User: The target is spore protein SP21 from Candidatus Brocadiales.

Target sequence: MAFISDESSQKLMAKHSSIEKLFEEFFFMAKSHDFASSTPWQPPTDVYETEKNIIVKMAVSGLKPEDVSVLFSDHILTVSGRRGDASTHQKVCFYQVEIRYGYFERKIKIPKQVDGNNIHATYENGLIVITIPKSEKAFNSTISIKITY

Starting minibinder sequence: SEEVLEREVEELKRRLDEDLQSEEELRRFYRRAMKKLERLEREGELSPETVAFLMKEIARMMKELIKRARERARQ

Co-folded model of the target and the binder:
């Protein structure tokens, strides 16, 4: 039976400080190399034309409209945002992981001249629907579109 | 990338093997790490793909480290 009479609180405090630093460094590195940080996930998207409009329909369930940015510039519609996992229960084991969370972004080239001042977007049932009126006039401004419920 | 995260877990394993001698200390670290991963996923600060990958790798690492700690304790 060995009694550790020379164990010092300085060694114990140094050990705890070292472990806390290691924990912090690891999770800093994990966030810096998140799979999503190098490649944002892309929501499934349909783009089609009607008589008067170009329609962009995007499947982005499980988020709030205020977490989505819609920008139109230079014939490119950019939809971006972040989807978090709102689950509150403790997860014990994963059997399948396919739902993408974190930063998402989709850049969509609009193949026709459009009226950028009259673009509107709605969000309902997990679908973003962006309606872009066609036009004969060139549009070369940058505009942000607010999503309505 | 996946390769970077694999190297970071392997480095973590080496550092923990040097610094933590007891099963109790290793299990405490493991519980903290799992809770941290769950929180980061819930808050959207770390993607589910990365969380799932790290939970698997850290669990594997901890199983090996705990086995070694038990062997040391037998003297």
């Amino acid at each position: 039976m060995a009694f550790i009479s020379d164990e010092s609180s300085q060694k114990l405090m140094a050990k705890h400080s070292s472990i806390e630093k290691l924990f912090e460094e690891f999770f800093f590195m994990a966030k810096s190399h998140d799979f999503a940080s190098s490649t944002p996930w892309q929501p499934p998207t349909d783009v089609y034309e009607t008589e008067k409009n170009i329609i962009v329909k995007m499947a982005v369930s499980g988020l709030k409209p205020e977490d989505v940015s819609v920008l139109f510039s230079d014939h490119i519609l950019t939809v971006s945002g972040r989807r978090g996992d709102a689950s509150t229960h403790q997860k014990v084991c994963f059997y399948q992981v396919e739902i993408r969370y974190g930063y998402f972004e989709r850049k969509i080239k609009i193949p026709k001249q459009v009226d950028g001042n009259n673009i509107h977007a709605t969000y309902e049932n997990g679908l973003i629907v962006i309606t872009i009126p066609k036009s004969e006039k060139a549009f070369n401004s940058t505009i942000s579109i607010k999503i309505t419920y | 990338s996946e390769e970077v995260l694999e190297r970071e877990v392997e480095e973590l394993k080496r550092r923990l093997d040097e610094d933590l001698q007891s099963e109790e200390e290793l299990r405490r670290f493991y519980r903290r790490a799992m809770k941290k991963l769950e929180r980061l996923e819930r808050e959207g600060e770390l993607s589910p793909e990365t969380v799932a990958f790290l939970m698997k790798e850290i669990a594997r690492m901890m199983k090996e480290l705990i086995k070694r700690a038990r062997e040391r304790a037998r003297q």

Every structure and outcome discussed here is predicted, and none comes from measurement.

Should the Ile58Pro variant of the binder bind the target worse than the starting design?

Model: Yes, it is predicted to bind worse. Ile58, in the binder's third helix, rests against target Phe26, whereas the proline design has no reliable bound pose. Proline lacks a backbone amide hydrogen and probably disturbs the helix. The starting design remains the parent, on which further substitutions are made.

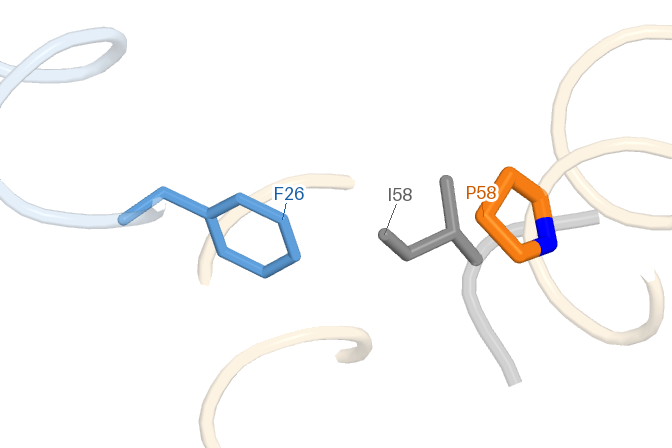
Ile58Pro beside target Phe26, with the old side chain gray, the new one orange and the target blue. The close-ups each come from a single predicted structure, whose polar contacts are dashed; the text counts only contacts that most of the models share.

User: Does the binder bind better with Glu49Ala?

Model: No, predicted binding is about the same. Glu49 in helix 3 only grazes target Phe35, and so does alanine. The carboxylate seems to contribute little here, and the parent is kept.

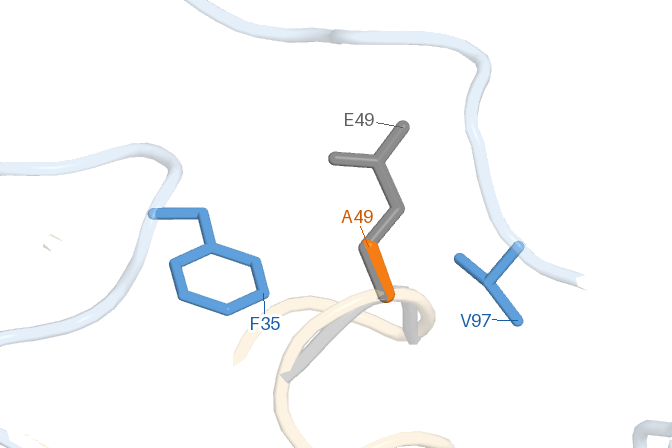
Glu49Ala with target Phe35 and Val97, the old binder overlaid on the new pose.

User: Would Pro48Leu be preferred over the parent for engaging the target?

Model: No, neither is predicted to bind better. Pro48, at the start of helix 3, contacts target Tyr101. Leucine keeps that contact and also reaches target Asp85, without evident benefit, so proline stays.

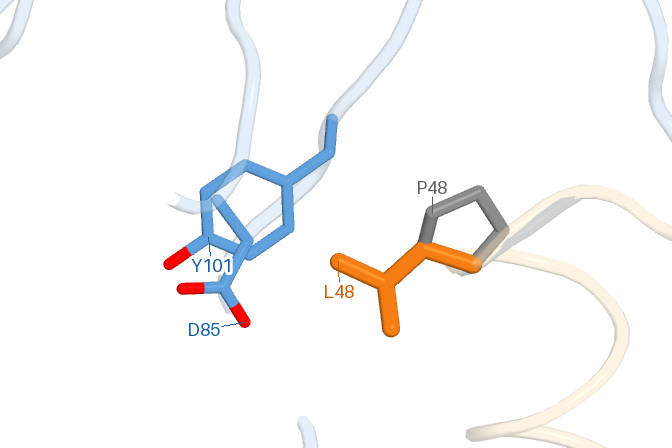
Pro48Leu with target Asp85 and Tyr101, the old binder overlaid on the new pose.

User: Should Leu46Lys bind worse than the parent?

Model: Yes, weaker binding is expected. Leu46, in the loop between helices 2 and 3, lies against target Lys31 and Asp34. With lysine, the binder cannot be placed with any certainty. Losing leucine's compact nonpolar shape may matter, as may a positive charge near Lys31. Leucine is kept.

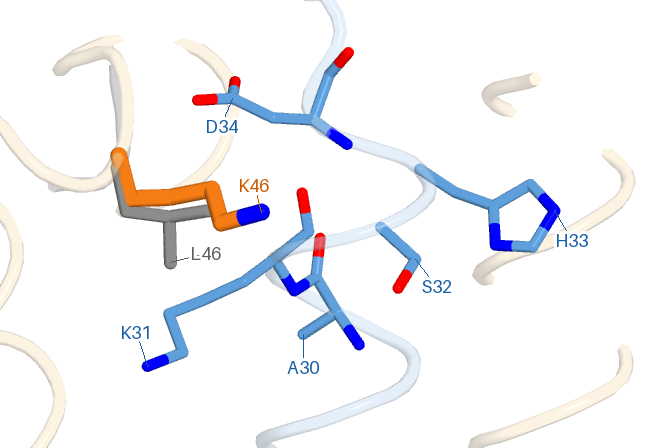
Leu46Lys overlaid on the parent's pose, with target residues Ala30 through Asp34.

User: Does Phe53Ile improve binding?

Model: No, it is predicted to weaken it. Phe53 in helix 3 meets target Phe35, and the isoleucine design finds no convincing pose. Both side chains are hydrophobic, so the ring's size or flat face probably counts. The parent stands.

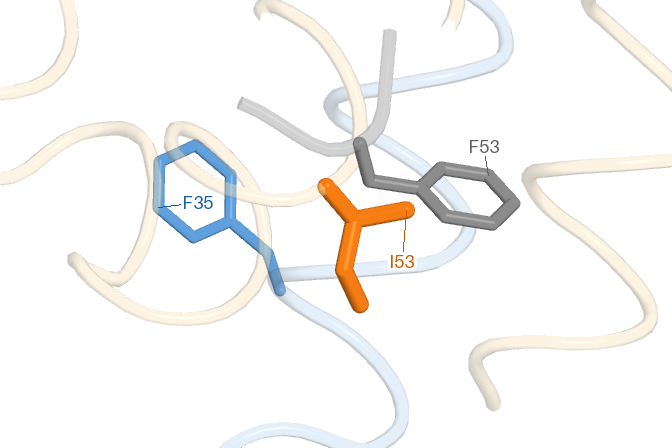
Phe53Ile beside target Phe35.

User: Would Leu46Tyr be preferred over the parent?

Model: No, the parent is predicted to bind better and is retained. Leucine's fit against target Lys31 and Asp34 again gives way to an uncertain pose. Since neutral tyrosine and charged lysine both do worse, charge alone is an unlikely explanation. The site may need leucine's size and shape.

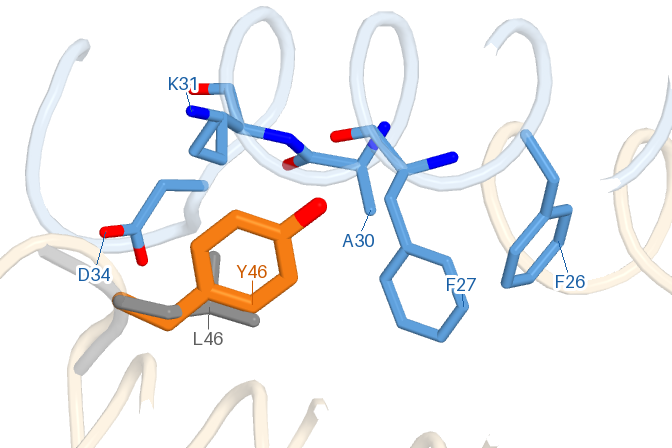
Leu46Tyr overlaid on the parent's pose, with target Phe26, Phe27, Ala30, Lys31 and Asp34.

User: Should we expect worse binding from Leu12Arg?

Model: Yes, the prediction is worse than for the parent. Leu12 in helix 1 sits against target Leu22 and Phe26, and no dependable complex emerges with arginine. Burying a charge against these nonpolar side chains is probably costly, so leucine stays.

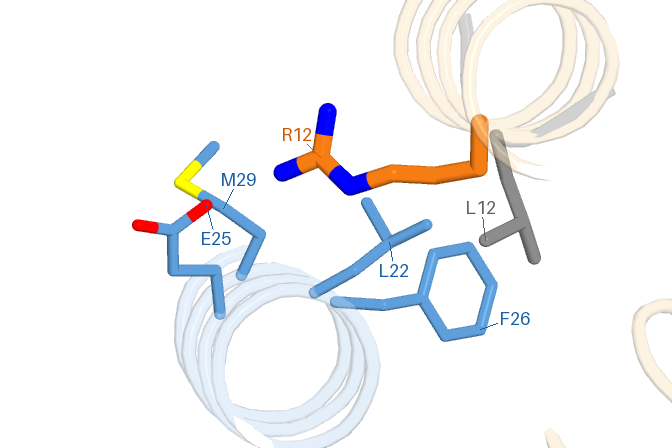
Leu12Arg overlaid on the parent's pose, with target Leu22, Glu25, Phe26 and Met29.

User: Does the binder bind better with Glu45Tyr?

Model: No, computed binding is worse. The binder's loop residue Glu45 forms a salt bridge with target Lys31, while the tyrosine design has no well-defined pose. Tyrosine cannot supply the negative charge, which plausibly explains the loss. Glutamate is kept.

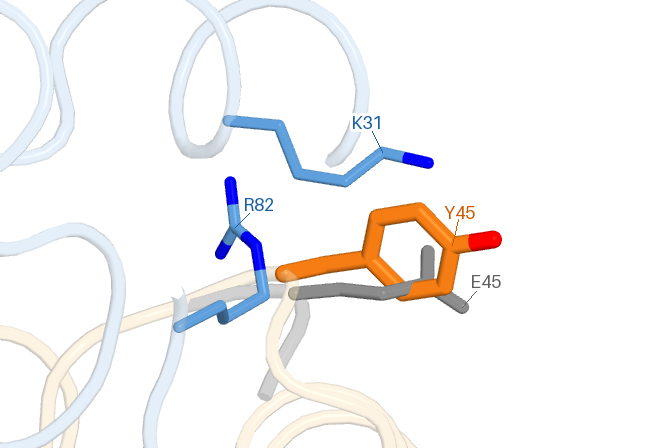
Glu45Tyr overlaid on the parent's pose, with target Lys31 and Arg82.

User: Would the Leu54His design be favored over the parent?

Model: No, the parent is expected to bind better and remains in place. Leu54 in helix 3 only brushes target Phe26 and Ala30, yet histidine leaves the binding mode unresolved. Such light contacts do not explain the result, though a polar ring may fit poorly in nonpolar surroundings.

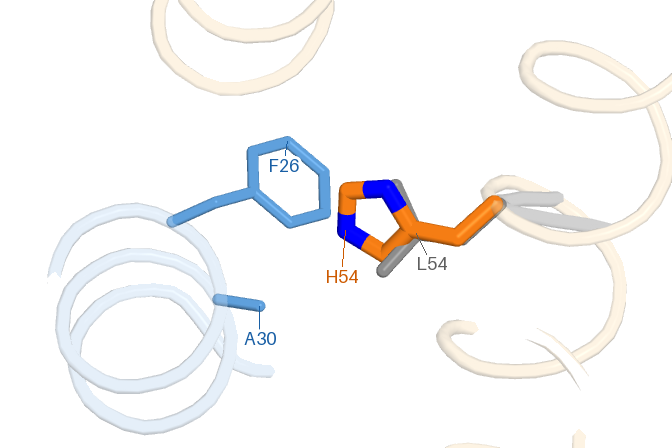
Leu54His overlaid on the parent's pose, with target Phe26 and Ala30.

User: Should Asp19Leu bind worse than the parent?

Model: No, it is predicted to bind better. Asp19, at the end of helix 1, hydrogen-bonds to target Ser18 and touches target Ile19. Leucine gives up the hydrogen bond and lies against both residues. A nonpolar neighbor probably suits Ile19 better than a carboxylate, which is costly to remove from water. This design becomes the parent.

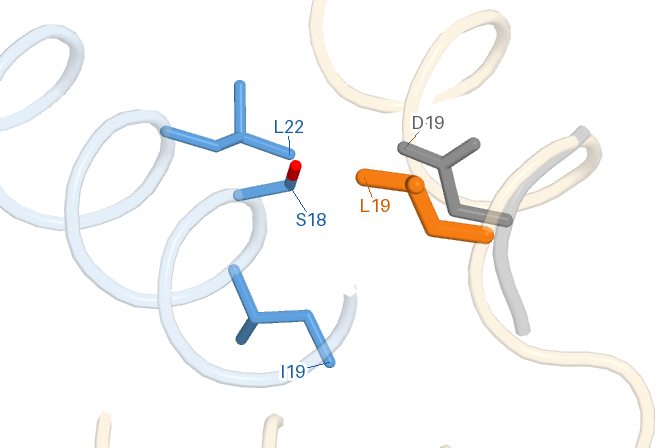
Asp19Leu with target Ser18, Ile19 and Leu22, the old binder overlaid on the new pose.

User: Does adding Met55Arg make it bind better?

Model: Yes, predicted binding improves. Met55 in helix 3 has no consistent target contact, but arginine reaches target Gln90. Binder Glu41 also gains a backbone-to-backbone hydrogen bond with target Asp85 and recovers two features of the starting design: a salt bridge to target Lys91 and a close approach to Asp85's like charge. The benefit may therefore come partly from better seating against this target loop. Met55Arg is carried forward with Asp19Leu.

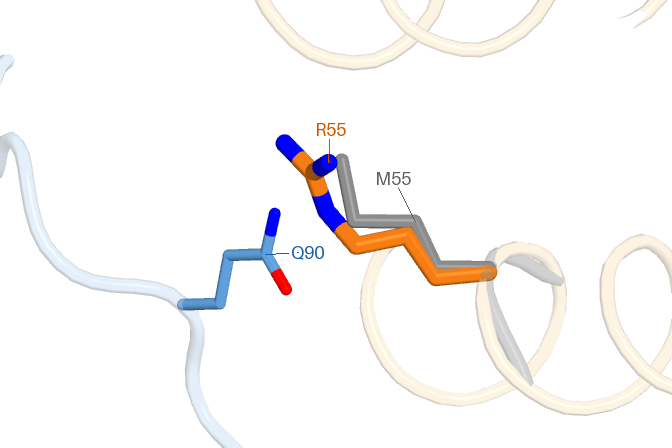
Met55Arg with target Gln90, the old binder overlaid on the new pose.

User: Would Gly44Gln be preferred over this parent?

Model: No, it is predicted to bind far worse. Gly44, in the loop after helix 2, makes a backbone hydrogen bond to target Arg82. Glutamine holds no steady contact, and binder Glu41 loses its interactions with target Asp85 and Lys91. Glycine allows backbone angles that other residues resist, so the substitution may reshape the loop. Glycine stays.

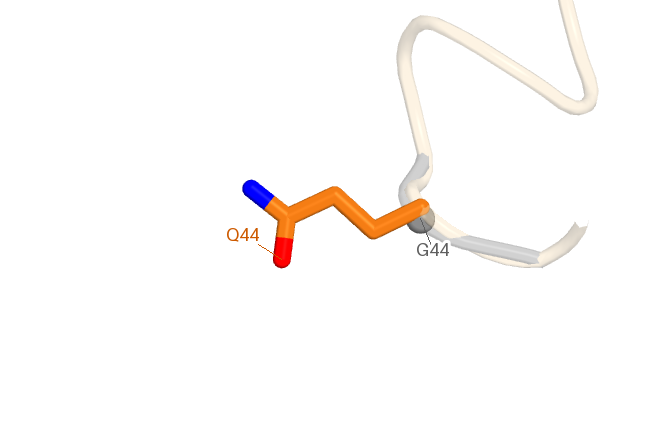
Gly44Gln, the old binder overlaid on the new pose, with no target residue near enough to draw.

User: Should Glu2Lys bind worse than the parent?

Model: No, about the same binding is expected. At the start of helix 1, either side chain leans on target Phe35. The contact seems indifferent to the sign of the charge, and the parent is unchanged.

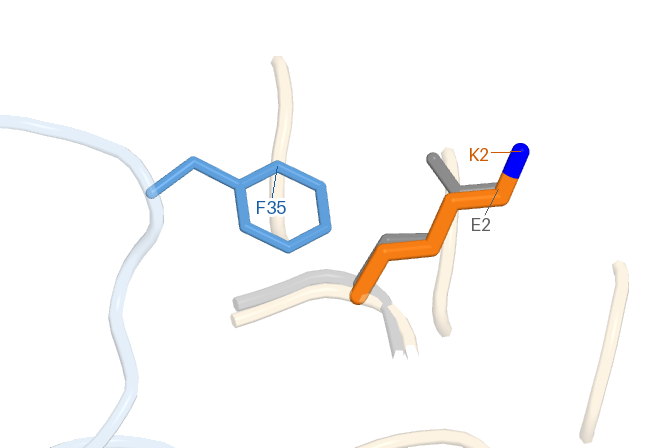
Glu2Lys beside target Phe35.

User: Is binding better with Phe29Arg?

Model: No, it is predicted to be far worse. Phe29 in helix 2 nestles against target Ile19 and Phe23, and the arginine design has no trustworthy pose. It likely both removes aromatic packing and puts a charge into a hydrophobic patch. Phenylalanine is retained.

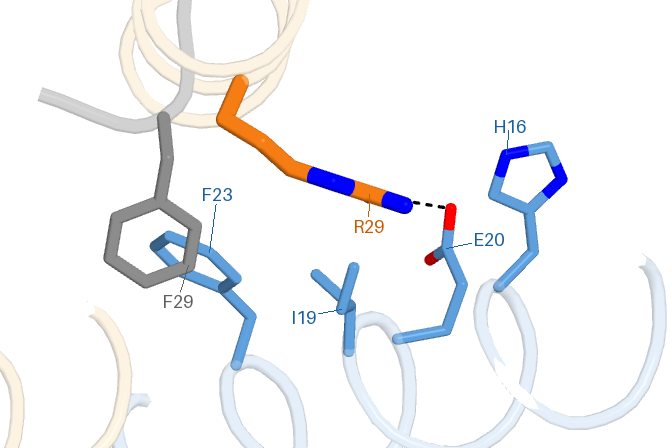
Phe29Arg with target His16, Ile19, Glu20 and Phe23.

User: Would Leu54Met be preferred for engaging the target?

Model: No, modelled binding is about equal. Leucine skims target Phe26 and Ala30, whereas methionine contacts Phe26 more fully, and binder Leu40 picks up contact with target Lys31. Taken with the histidine result, this suggests that the position accepts flexible nonpolar side chains. The parent keeps leucine.

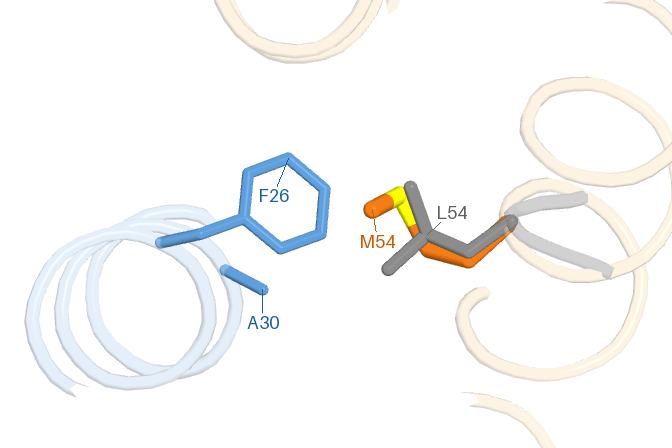
Leu54Met with target Phe26 and Ala30.

User: Should Glu49Val bind worse than the parent?

Model: No, better binding is predicted. In the current parent, Glu49 lies against target Phe35 and Phe94. Valine keeps both contacts and adds target Val97, so a branched nonpolar side chain seems to suit this cluster. Alanine may have been too small to help, although it was tried in an earlier parent. Glu49Val joins the parent.

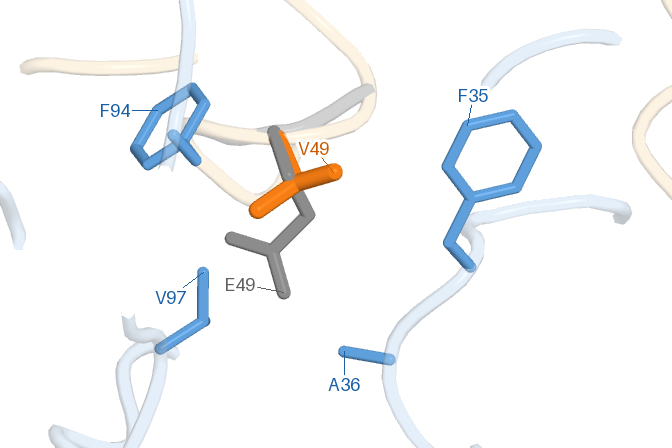
Glu49Val with target Phe35, Ala36, Phe94 and Val97.

User: Does the binder bind better with Arg42Asn?

Model: No, computed binding is far worse. Arg42, near the end of helix 2, touches target Ala86, while the shorter asparagine makes no lasting contact. That loss hardly explains so large a drop, and asparagine's weaker tendency to form helices may contribute. Arginine stays.

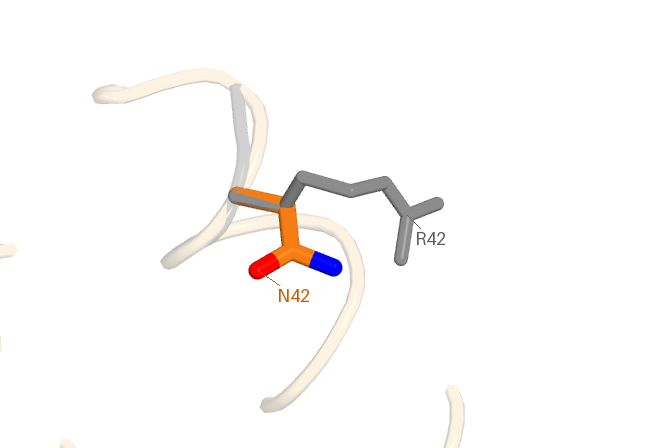
Arg42Asn, the old binder overlaid on the new pose, with no target residue near enough to draw.

User: Would Glu43Ile be favored over the parent?

Model: No, neither has a predicted advantage. At the end of helix 2, both residues make only glancing contact with target Arg82 and Gly84. There seems to be little for a hydrophobic side chain to cover, and glutamate is kept.

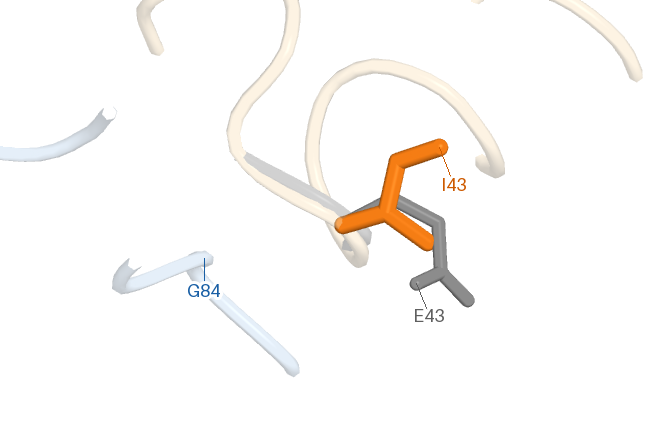
Glu43Ile beside target Gly84.

User: Should Val9Leu bind worse than the parent?

Model: No, it is expected to bind about as well. Both side chains meet target Phe26 from helix 1. Elsewhere, binder Leu5 gains contact with target Ala30 and binder Leu19 gains a backbone hydrogen bond to target Lys15, but binder Val49 loses target Phe35. These shifts may offset one another, and the parent stands.

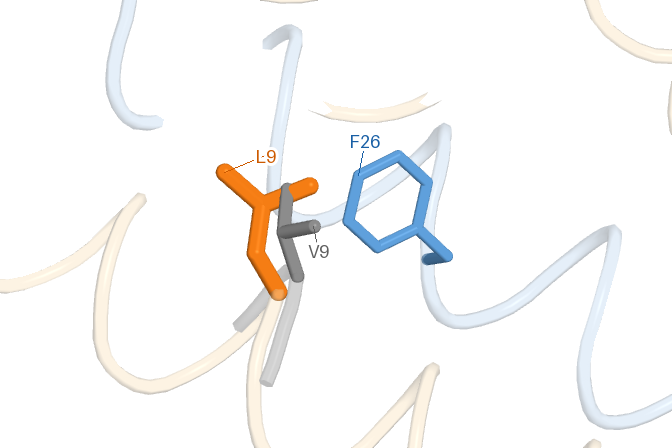
Val9Leu beside target Phe26.

User: Which design is best overall, and what does this target want from a binder?

Model: The best design combines Asp19Leu, Met55Arg and Glu49Val. It is predicted to bind far better than the starting design, with a well-defined modelled interface.

Final sequence: SEEVLEREVEELKRRLDELLQSEEELRRFYRRAMKKLERLEREGELSPVTVAFLRKEIARMMKELIKRARERARQ

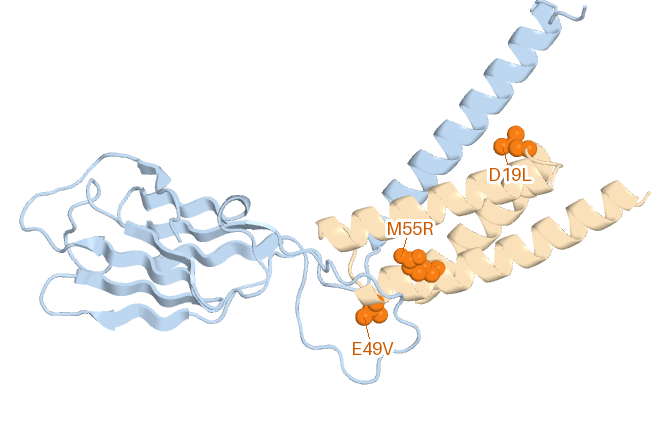
The final complex, with the target pale blue, the binder pale orange and the side chains from Asp19Leu, Glu49Val and Met55Arg as orange spheres.

The predictions favor nonpolar cover for the target's helical face of Ile19, Leu22, Phe23, Phe26 and Phe27. On the binder, that means leucines at 12 and 19, phenylalanine at 29 and isoleucine at 58, with leucine or methionine at 54. Binder Leu37 and Leu40 cover Phe27, though no substitution tests them. The target's loop residues Phe35, Phe94 and Val97 offer another hydrophobic surface, where the favored binder residues are aromatic Phe53 and branched Val49.

Around these patches, the predictions favor keeping the binder's polar links: Glu45 to target Lys31, the Gly44 backbone to target Arg82, and Glu41 to target Lys91 and the Asp85 backbone. Binder Ser47 and Thr50 also hydrogen-bond to target Asp34, although their contributions are untested. Long arginines at binder positions 42 and 55 reach target Ala86 and Gln90, and leucine fits best of the residues tried at 46.

The predictions argue against charged or polar side chains facing the hydrophobic patches, proline in the middle of helix 3, and replacing binder Arg42, Gly44, Glu45 or Leu46. The substitutions tried at binder positions 2, 9, 43 and 48 change little, and an added contact does not by itself mean better predicted binding.